Researcher: The target is a dinitrogenase iron-molybdenum cofactor biosynthesis domain-containing protein from Lutibacter: MKIAIPTNDRISIAKRTGRAEEFAIYIIEKGEIVALDYQKNTHSHDDGTSEHHHDAHHSHEHGEHNHDELLEIFKDIDVLLVRAIGKHMRATLKKGNINYQLVKIDTISDLIENYLNS

The starting antibody Fv has a heavy chain (HC) and a light chain (LC), each numbered sequentially: VH: QVQLQQSGPRLVRPSQTLSLTCAISGDSDSSVKKHDSWIRQSPSRGLEWLGRTLVDDRVLNDYAVSVKSRITVNPDTSRNQFTLQLNSVTPEDTALYYCARTDRSGESRSSAFQYWGQGTLVTVSS VL: QSALTQPASVSGSPGQSITISCTGTSSGAGFLNYVSWYQQHPDKAPKVLLYEVSKRPSGVSSRFSGSKSGNTASLTISGLQAEDQADYHCSSELGIYTIVFGGGTKLTVL

In silico complex, binder last:
């Protein structure tokens, strides 16, 4: 089983899934963590990378396009754990048939421990 | 260039709090995410990671399960320091304590401890 | 008990190559993607030799190389020298534990 968790610091879950710098990918077998990898989100940049995309009334098109590349990261995962999820991200995950679960625990280590014990 | 200098008492009585300070000097690139950790070493358990702190838009902490109920790691960015507090110590907490830094600036995905303090041998004894 | 197992000791002669193993749990193959290796001389702090299995920091000799296969990471020291006599530690990032060290390996240069 593969679990994805968005993160900016490898300690806590990121609140903005589509803008997270990385995704922690946990592989679980028989209730044990057997692998951990960090996959870079190439579309995490919200630092004003210089594509001249300051047109506010078209930002939704740009965001949805970036989400399609997120689906490549998620194509083999069983569940994405998120603190919150917006309308566009829900639509993107449905398009890719990606399961997600809302969680309230902030620290990734506590989150995974809680998941494994539930 | 980055140097970690440890300070703190070498003898602590059982049931008291072990407190150590790690001062960081040399290079301070505050735009880079850095994890500052405490690690201890004993003959019976070898190297043991205890916990870490990161200062970002808030203070973030992550602690080893074995000490989670007793440990606090506090950053002090105004003094370029961070501290270890370990409550309710027993003789089993006798160890050589290190502070260490993971610097993600050059190899942004590294979890390695690139910089280490000199070590402080702490004895917990009556 | 450490989740990472190392042999207690290894030995070799000057000029030889030696390998030190670091074995995770029986299904921990991906677990070893973030293995680091540290050299520790007596009365000194550990010094990082490798990170992310095989990457060398600037200033570390190319005689030190790393690999992994299955649930085992390996540190190889080629052209063994007297100053390589030290303790060697592996570490890995382990999710809920965050970071774990192996038990350590004492290398003796004969």
């Amino acid at each position: 089983m593969k679990i994805a968790i968005p993160t900016n610091d490898r300690i806590s879950i990121a609140k903005r899934t589509g803008r997270a710098e990385e995704f922690a990918i946990y592989i679980i077998e028989k209730g044990e963590i057997v692998a951990l990898d960090y996959q870079k989100n190439t579309h995490s940049h919200d630092d004003g990378t210089s594509e001249h995309h300051h047109d506010a009334h078209h930002s939704h098109e740009h965001g949805e396009h970036n989400h399609d590349e997120l689906l490549e990261i998620f194509k083999d995962i069983d569940v994405l754990l998120v603190r919150a999820i917006g309308k566009h991200m829900r639509a993107t995950l449905k398009k890719g048939n990606i399961n997600y679960q809302l969680v309230k625990i902030d620290t990734i280590s506590d989150l995974i421990e809680n998941y494994l014990n539930s | 260039q980055v140097q970690l200098q440890q300070s703190g008492p070498r003898l602590v009585r059982p049931s008291q709090t072990l407190s150590l300070t790690c001062a960081i000097s040399g290079d301070s690139d505050s735009s880079v995410k850095k994890h500052d950790s405490w690690i201890r070493q004993s003959p019976s358990r070898g190297l043991e990671w205890l916990g870490r702190t990161l200062v970002d838009d808030r203070v973030l902490n992550d602690y080893a399960v074995s000490v989670k109920s007793r440990i606090t790691v506090n950053p002090d960015t105004s003094r370029n320091q961070f501290t270890l507090q370990l409550n309710s110590v027993t003789p089993e907490d006798t160890a050589l304590y290190y502070c260490a830094r993971t610097d993600r600036s050059g190899e942004s995905r590294s979890s390695a401890f690139q910089y280490w303090g000199q070590g402080t041998l702490v004895t917990v004894s009556s | 008990q450490s989740a990472l197992t190392q042999p207690a000791s290894v030995s070799g002669s000057p000029g030889q190559s030696i390998t030190i193993s670091c074995t995770g749990t029986s299904s921990g193959a991906g677990f070893l993607n973030y293995v680091s290796w540290y050299q520790q001389h007596p009365d000194k702090a550990p010094k990082v030799l490798l990170y992310e299995v095989s990457k060398r920091p600037s200033g570390v000799s190319s005689r030190f190389s790393g690999s992994k296969s299955g649930n085992t990471a390996s540190l190889t020291i080629s052209g063994l020298q007297a100053e390589d006599q030290a303790d060697y530690h592996c570490s890995s990032e382990l999710g809920i534990y965050t970071i774990v060290f192996g038990g350590g390996t004492k290398l003796t240069v004969l």

Modeller: Every structure and every effect on binding here is a computed prediction, not a measurement.

Researcher: If the binder carries LC Y34V/G95W, does its predicted binding get stronger?

Modeller: No, it is predicted to weaken, so the starting design remains the parent. LC Tyr34 rests against target Asp37 and Tyr38, hydrogen bonding to the first and to the backbone of the second. LC Gly95 just brushes target Tyr26, Ile33 and Leu36. The mutant cannot be placed reliably. Valine cannot make those side-chain bonds, and tryptophan may be too bulky, so either could be responsible.

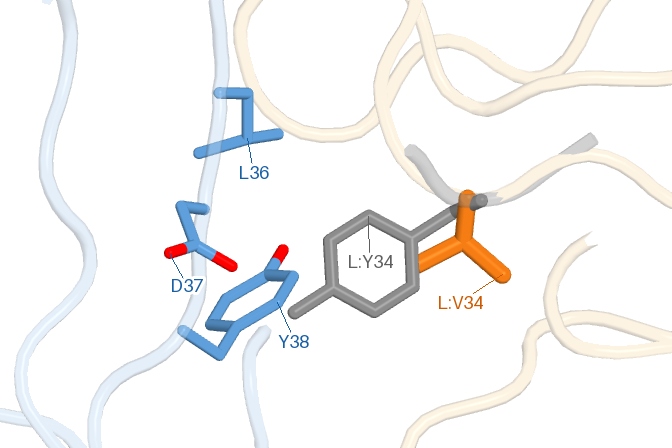
LC Y34V is laid onto the parent's pose, with the old side chain gray, the new one orange, and target Leu36, Asp37 and Tyr38 blue. In every panel, a dashed line is a polar contact in that particular model; the discussion ignores those that don't recur across predictions.

Researcher: Is HC H35Y with LC I96Y an improvement over the parent?

Modeller: No, it is a predicted step backward. HC His35 hydrogen bonds to the backbone of target Asp9 and leans on Ile11, while LC Ile96 sits against target Ile33, Ile112 and Glu113. Either tyrosine might crowd its site, but without a trustworthy pose this pair cannot tell us which.

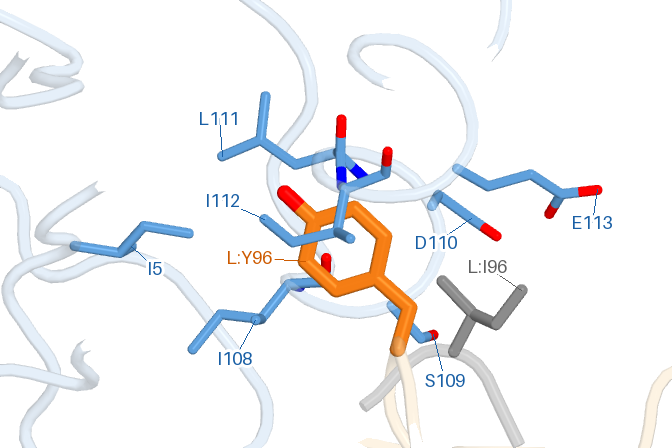
LC I96Y is overlaid on the parent's pose near target Ser109, Ile112 and Glu113.

Researcher: Which direction does modelled binding move with HC H35Y and LC F31L?

Modeller: Upward, in the prediction, and this becomes the parent. HC Tyr35 keeps histidine's contacts with target Asp9 and Ile11, and LC Leu31 covers target Val34 and Ala35 as phenylalanine did. LC Asn33 gains a hydrogen bond to the backbone of target Leu36, while LC Ile96 loses target Ile33. The smaller leucine may let its loop settle closer, though neither substitution can take sole credit. Since HC Tyr35 is accommodated here, LC I96Y looks the likelier problem in the previous mutant.

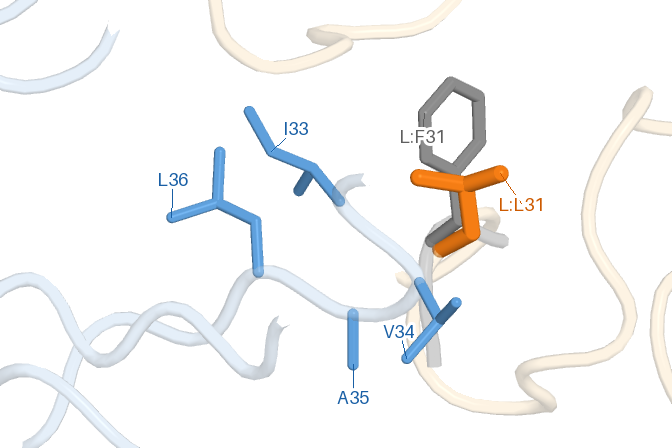
LC F31L is shown beside target Ile33, Val34, Ala35 and Leu36.

Researcher: Would HC G106R/E107D be expected to strengthen binding?

Modeller: Yes, predicted binding gets stronger, and both are carried forward. In CDR-H3, Gly106 has no lasting contact, whereas Arg106 hydrogen bonds through its own backbone to target Lys40. HC Glu107 forms a salt bridge with that lysine, which the shorter Asp107 hardly reaches. HC Lys33 also loses a salt bridge to target Glu21. Replacing glycine may steady the loop, but the contacts alone do not explain the gain.

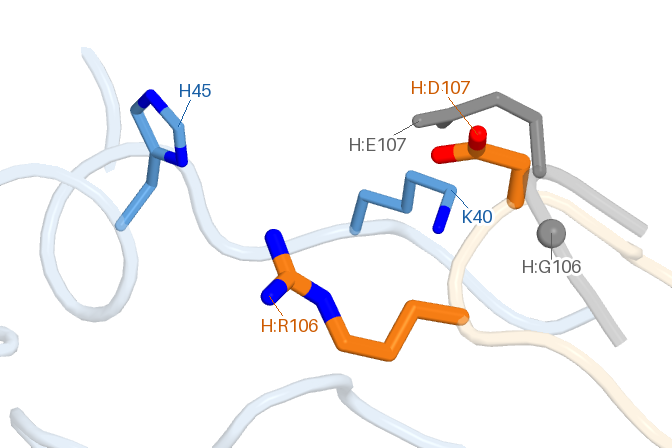
HC G106R/E107D is shown near target Lys40 and His45, with the old binder laid onto the new pose.

Researcher: Does HC R58H with LC L31I/T98Y improve on this parent?

Modeller: No, it is predicted to be a large step backward. HC Arg58 hydrogen bonds to target Ser12 and forms a salt bridge with Asp106. LC Leu31 shares a backbone-to-backbone hydrogen bond with target Val34 and contacts Ala35, while LC Thr98 grazes target Ser109. No dependable pose emerges. Histidine, shorter and mostly neutral, would probably lose the salt bridge, but isoleucine's branching near the backbone or tyrosine's bulk could also hurt.

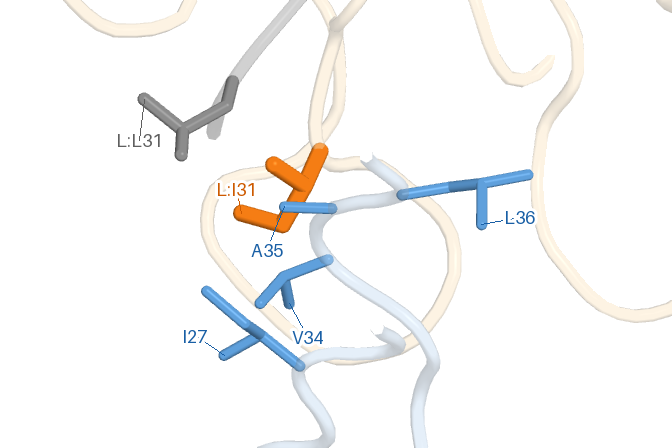
LC L31I is overlaid on the parent's pose near target Val34, Ala35 and Leu36.

Researcher: Which way does predicted binding go with HC S108D and LC I96L?

Modeller: The prediction moves sharply downward. HC Ser108 only skims target Arg10, and in this parent LC Ile96 lies against target Glu113 and Leu116. Aspartate near arginine and a swap between isomers both sound harmless, yet the mutant has no reliable placement. A change in loop shape is possible, but the contacts leave the cause open.

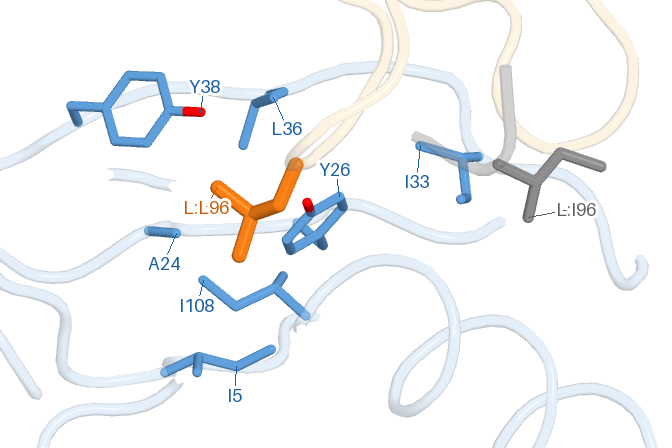
LC I96L is overlaid on the parent's pose near target Tyr26, Ile33 and Leu36.

Researcher: If the binder carries HC L54F/N61D, is it predicted to bind more tightly?

Modeller: No, it is predicted to bind far more weakly. In CDR-H2, Leu54 rests on target Ile11, and Asn61 lightly meets target Ile11 and Thr107. The mutant's position is uncertain. A rigid ring may fit poorly where leucine sits, and a new charge beside hydrophobic target Ile11 could be costly.

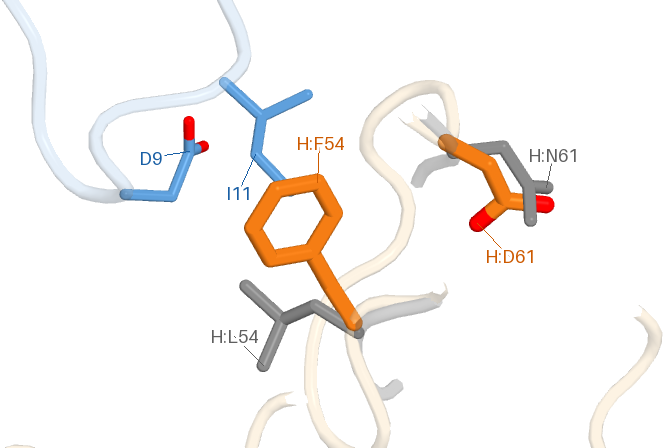
HC L54F/N61D is overlaid on the parent's pose beside target Asp9 and Ile11.

Researcher: Is HC R52T with LC S26M/Y97P an improvement?

Modeller: Yes, a predicted improvement, and all three enter the parent. HC Arg52 lies against target Ile11, whereas Thr52 has no persistent contact. LC Met26 brushes target Val34, which Ser26 does not, and neither tyrosine nor proline at LC 97 steadily engages the target. HC Arg58 loses its hydrogen bond to target Ser12, HC Asp62 its contact with target Ile11, and HC Arg104 its salt bridge to target Glu22. These changes do not account for the gain. Proline may stiffen CDR-L3, or threonine may relieve crowding, but both are guesses.

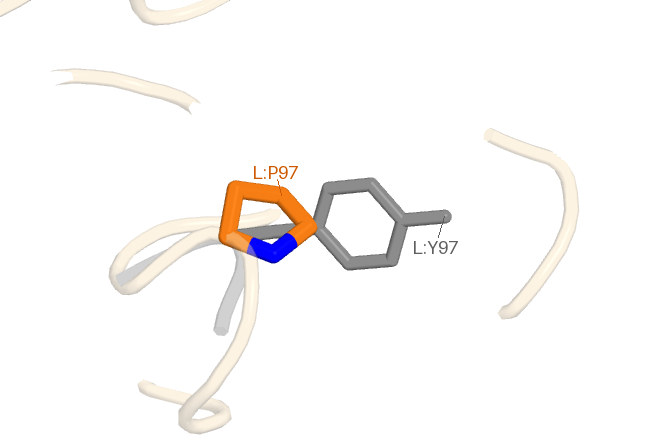
LC Y97P is shown with no target residue close enough to draw.

Researcher: Where does computed binding move with HC Y35F and LC G28K?

Modeller: Downward, by prediction, so the parent stays. HC Phe35 touches target Asp9 and Ile11 but, lacking the hydroxyl, loses tyrosine's hydrogen bond to the Asp9 backbone. LC Gly28 grazes target Ile33 and Val34, and Lys28 only the latter. HC Leu54 shifts from target Ile11 to Asp9, while HC Leu60 gains target Ser12 and LC Leu31 gains target Val34. The missing hydrogen bond is a plausible cause, though the lysine may contribute.

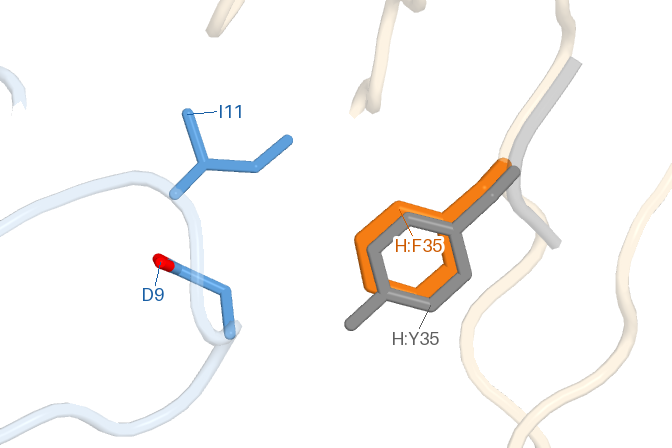
HC Y35F is shown beside target Asp9 and Ile11.

Researcher: Would HC Y35K/D107H make modelled binding stronger?

Modeller: No, it is expected to weaken instead. HC Lys35 retains both the bond to the target Asp9 backbone and the Ile11 contact, while HC His107 loses aspartate's faint touch on target Lys40. HC Leu60 leaves target Asp9 and Ile11 for Ser12, as HC Leu54 gains target Asp9 and HC Arg109 gains target Glu22. Keeping the hydrogen bond is therefore no guarantee. A ring at HC 35 may support neighbouring packing better than flexible lysine, but that effect is not isolated.

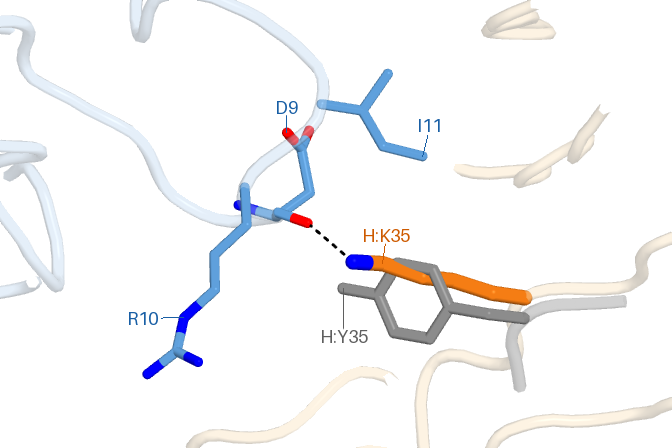
HC Y35K is shown with target Asp9, Arg10 and Ile11.

Researcher: Is HC N61F with LC L32F better than the parent?

Modeller: No, the prediction is a step backward. HC Phe61 stays as marginal to target Ile11 and Thr107 as asparagine. LC Phe32 settles against target Val34 and Ala35, where Leu32 has no stable contact, and HC Asp107 gains a salt bridge to target Lys40. Added contacts do not explain a decline, although the larger rings might strain their loops.

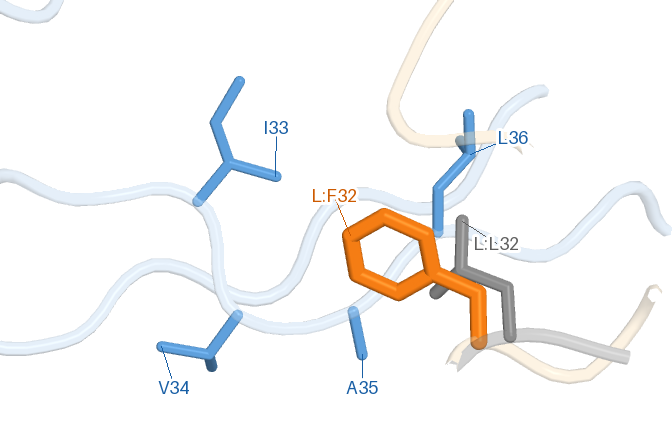
LC L32F is shown near target Ile33, Val34, Ala35 and Leu36.

Researcher: Which direction does the prediction take with HC L54D/D107G?

Modeller: Predicted binding falls steeply. In the parent, HC Leu54 covers target Ile11 and HC Asp107 just reaches target Lys40. The mutant yields no credible pose. Aspartate at HC 54 would replace a hydrophobic contact with a negative charge near target Asp9, and glycine may loosen CDR-H3. Both mutants that replace HC Leu54 fare far worse, suggesting that it matters, though each carries a second substitution.

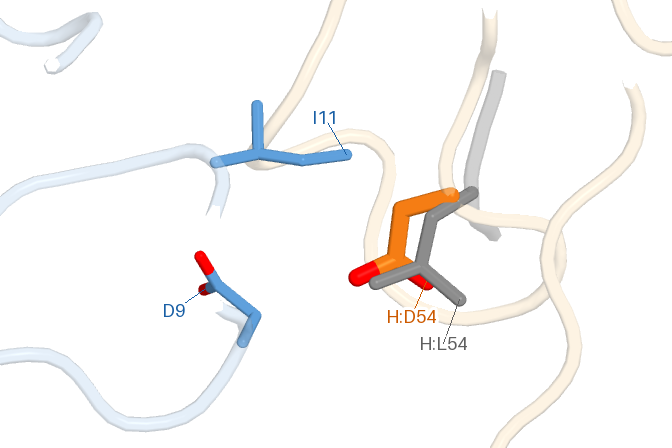
HC L54D is overlaid on the parent's pose beside target Asp9 and Ile11.

Researcher: If the binder carries HC R106S and LC E93D, does predicted binding strengthen?

Modeller: No, it is predicted to stay about the same, and the parent is kept. HC Ser106 makes the same backbone hydrogen bond to target Lys40 as arginine, so that bond needs no long, charged side chain. LC Asp93 loses glutamate's glancing contacts with target Arg10, Leu36 and Tyr38, while HC Arg104 regains its salt bridge to target Glu22. These effects may be small or may cancel.

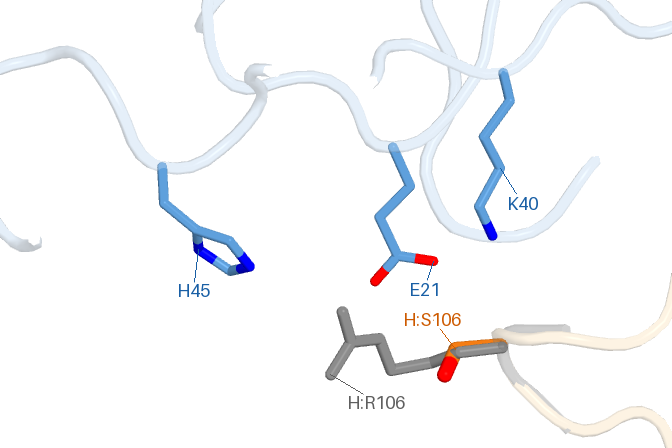
HC R106S is shown near target Glu21, Lys40 and His45.

Researcher: Is HC L60P/R104D an improvement over the parent?

Modeller: No, it is a large predicted setback. HC Leu60 lies across target Asp9 and Ile11, and HC Arg104 rests against target Arg10 despite their like charges. Aspartate might seem a better partner there, but the mutant cannot be positioned with confidence. Proline may distort CDR-H2, or HC Asp104 may be repelled by target Glu22.

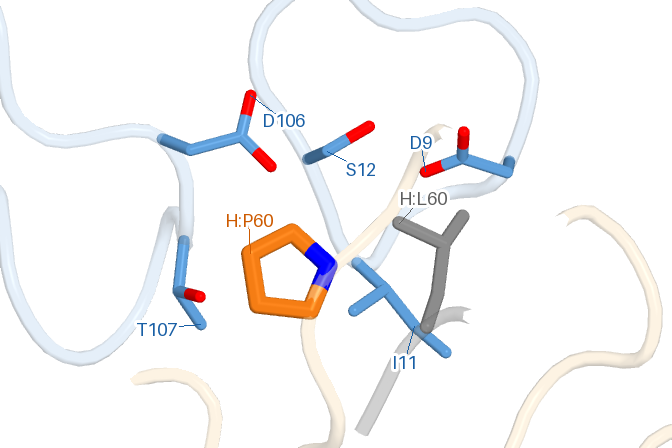
HC L60P is overlaid on the parent's pose near target Asp9, Ile11 and Ser12.

Researcher: Which design comes out best overall?

Modeller: The one carrying HC H35Y/R52T/G106R/E107D and LC S26M/F31L/Y97P. It is predicted to bind far better than the start, with moderate confidence in its interface: VH: QVQLQQSGPRLVRPSQTLSLTCAISGDSDSSVKKYDSWIRQSPSRGLEWLGTTLVDDRVLNDYAVSVKSRITVNPDTSRNQFTLQLNSVTPEDTALYYCARTDRSRDSRSSAFQYWGQGTLVTVSS VL: QSALTQPASVSGSPGQSITISCTGTMSGAGLLNYVSWYQQHPDKAPKVLLYEVSKRPSGVSSRFSGSKSGNTASLTISGLQAEDQADYHCSSELGIPTIVFGGGTKLTVL

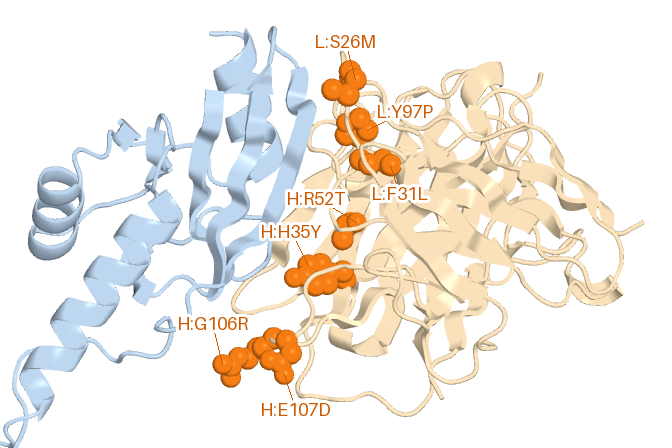
The whole final complex is shown with the target pale blue, the binder pale orange, and side chains that differ from the start as orange spheres.

Researcher: What does this target want from a binder?

Modeller: The predictions favor hydrophobic cover around target Ile11 from HC Leu54, Leu60 and Tyr35, with the tyrosine also hydrogen bonding to the target Asp9 backbone. Positive side chains meet the acidic patch: HC Arg58 pairs with target Asp106, and HC Lys68 with target Asp110 and Glu113. Nearby, HC Asp62 hydrogen bonds to target Ser109. HC Arg104 and the backbone of HC Arg109 engage target Arg10, while the backbone of HC 106, as arginine or serine, holds target Lys40.

On the light chain, they favor Tyr34 for packing and hydrogen bonds at target Asp37 and Tyr38, LC Ile96 against target Ile33 and Ile112, and a backbone pairing between LC Gly30 and target Val34.

Because the substitutions come in groups, the cautions are inferences. The predictions argue against stripping hydrogen-bonding groups from HC 35 or LC 34, removing positive charge at HC 58 or 104, replacing the aliphatic residues at HC 54, HC 60 or LC 96, and adding aromatic bulk simply to gain contacts.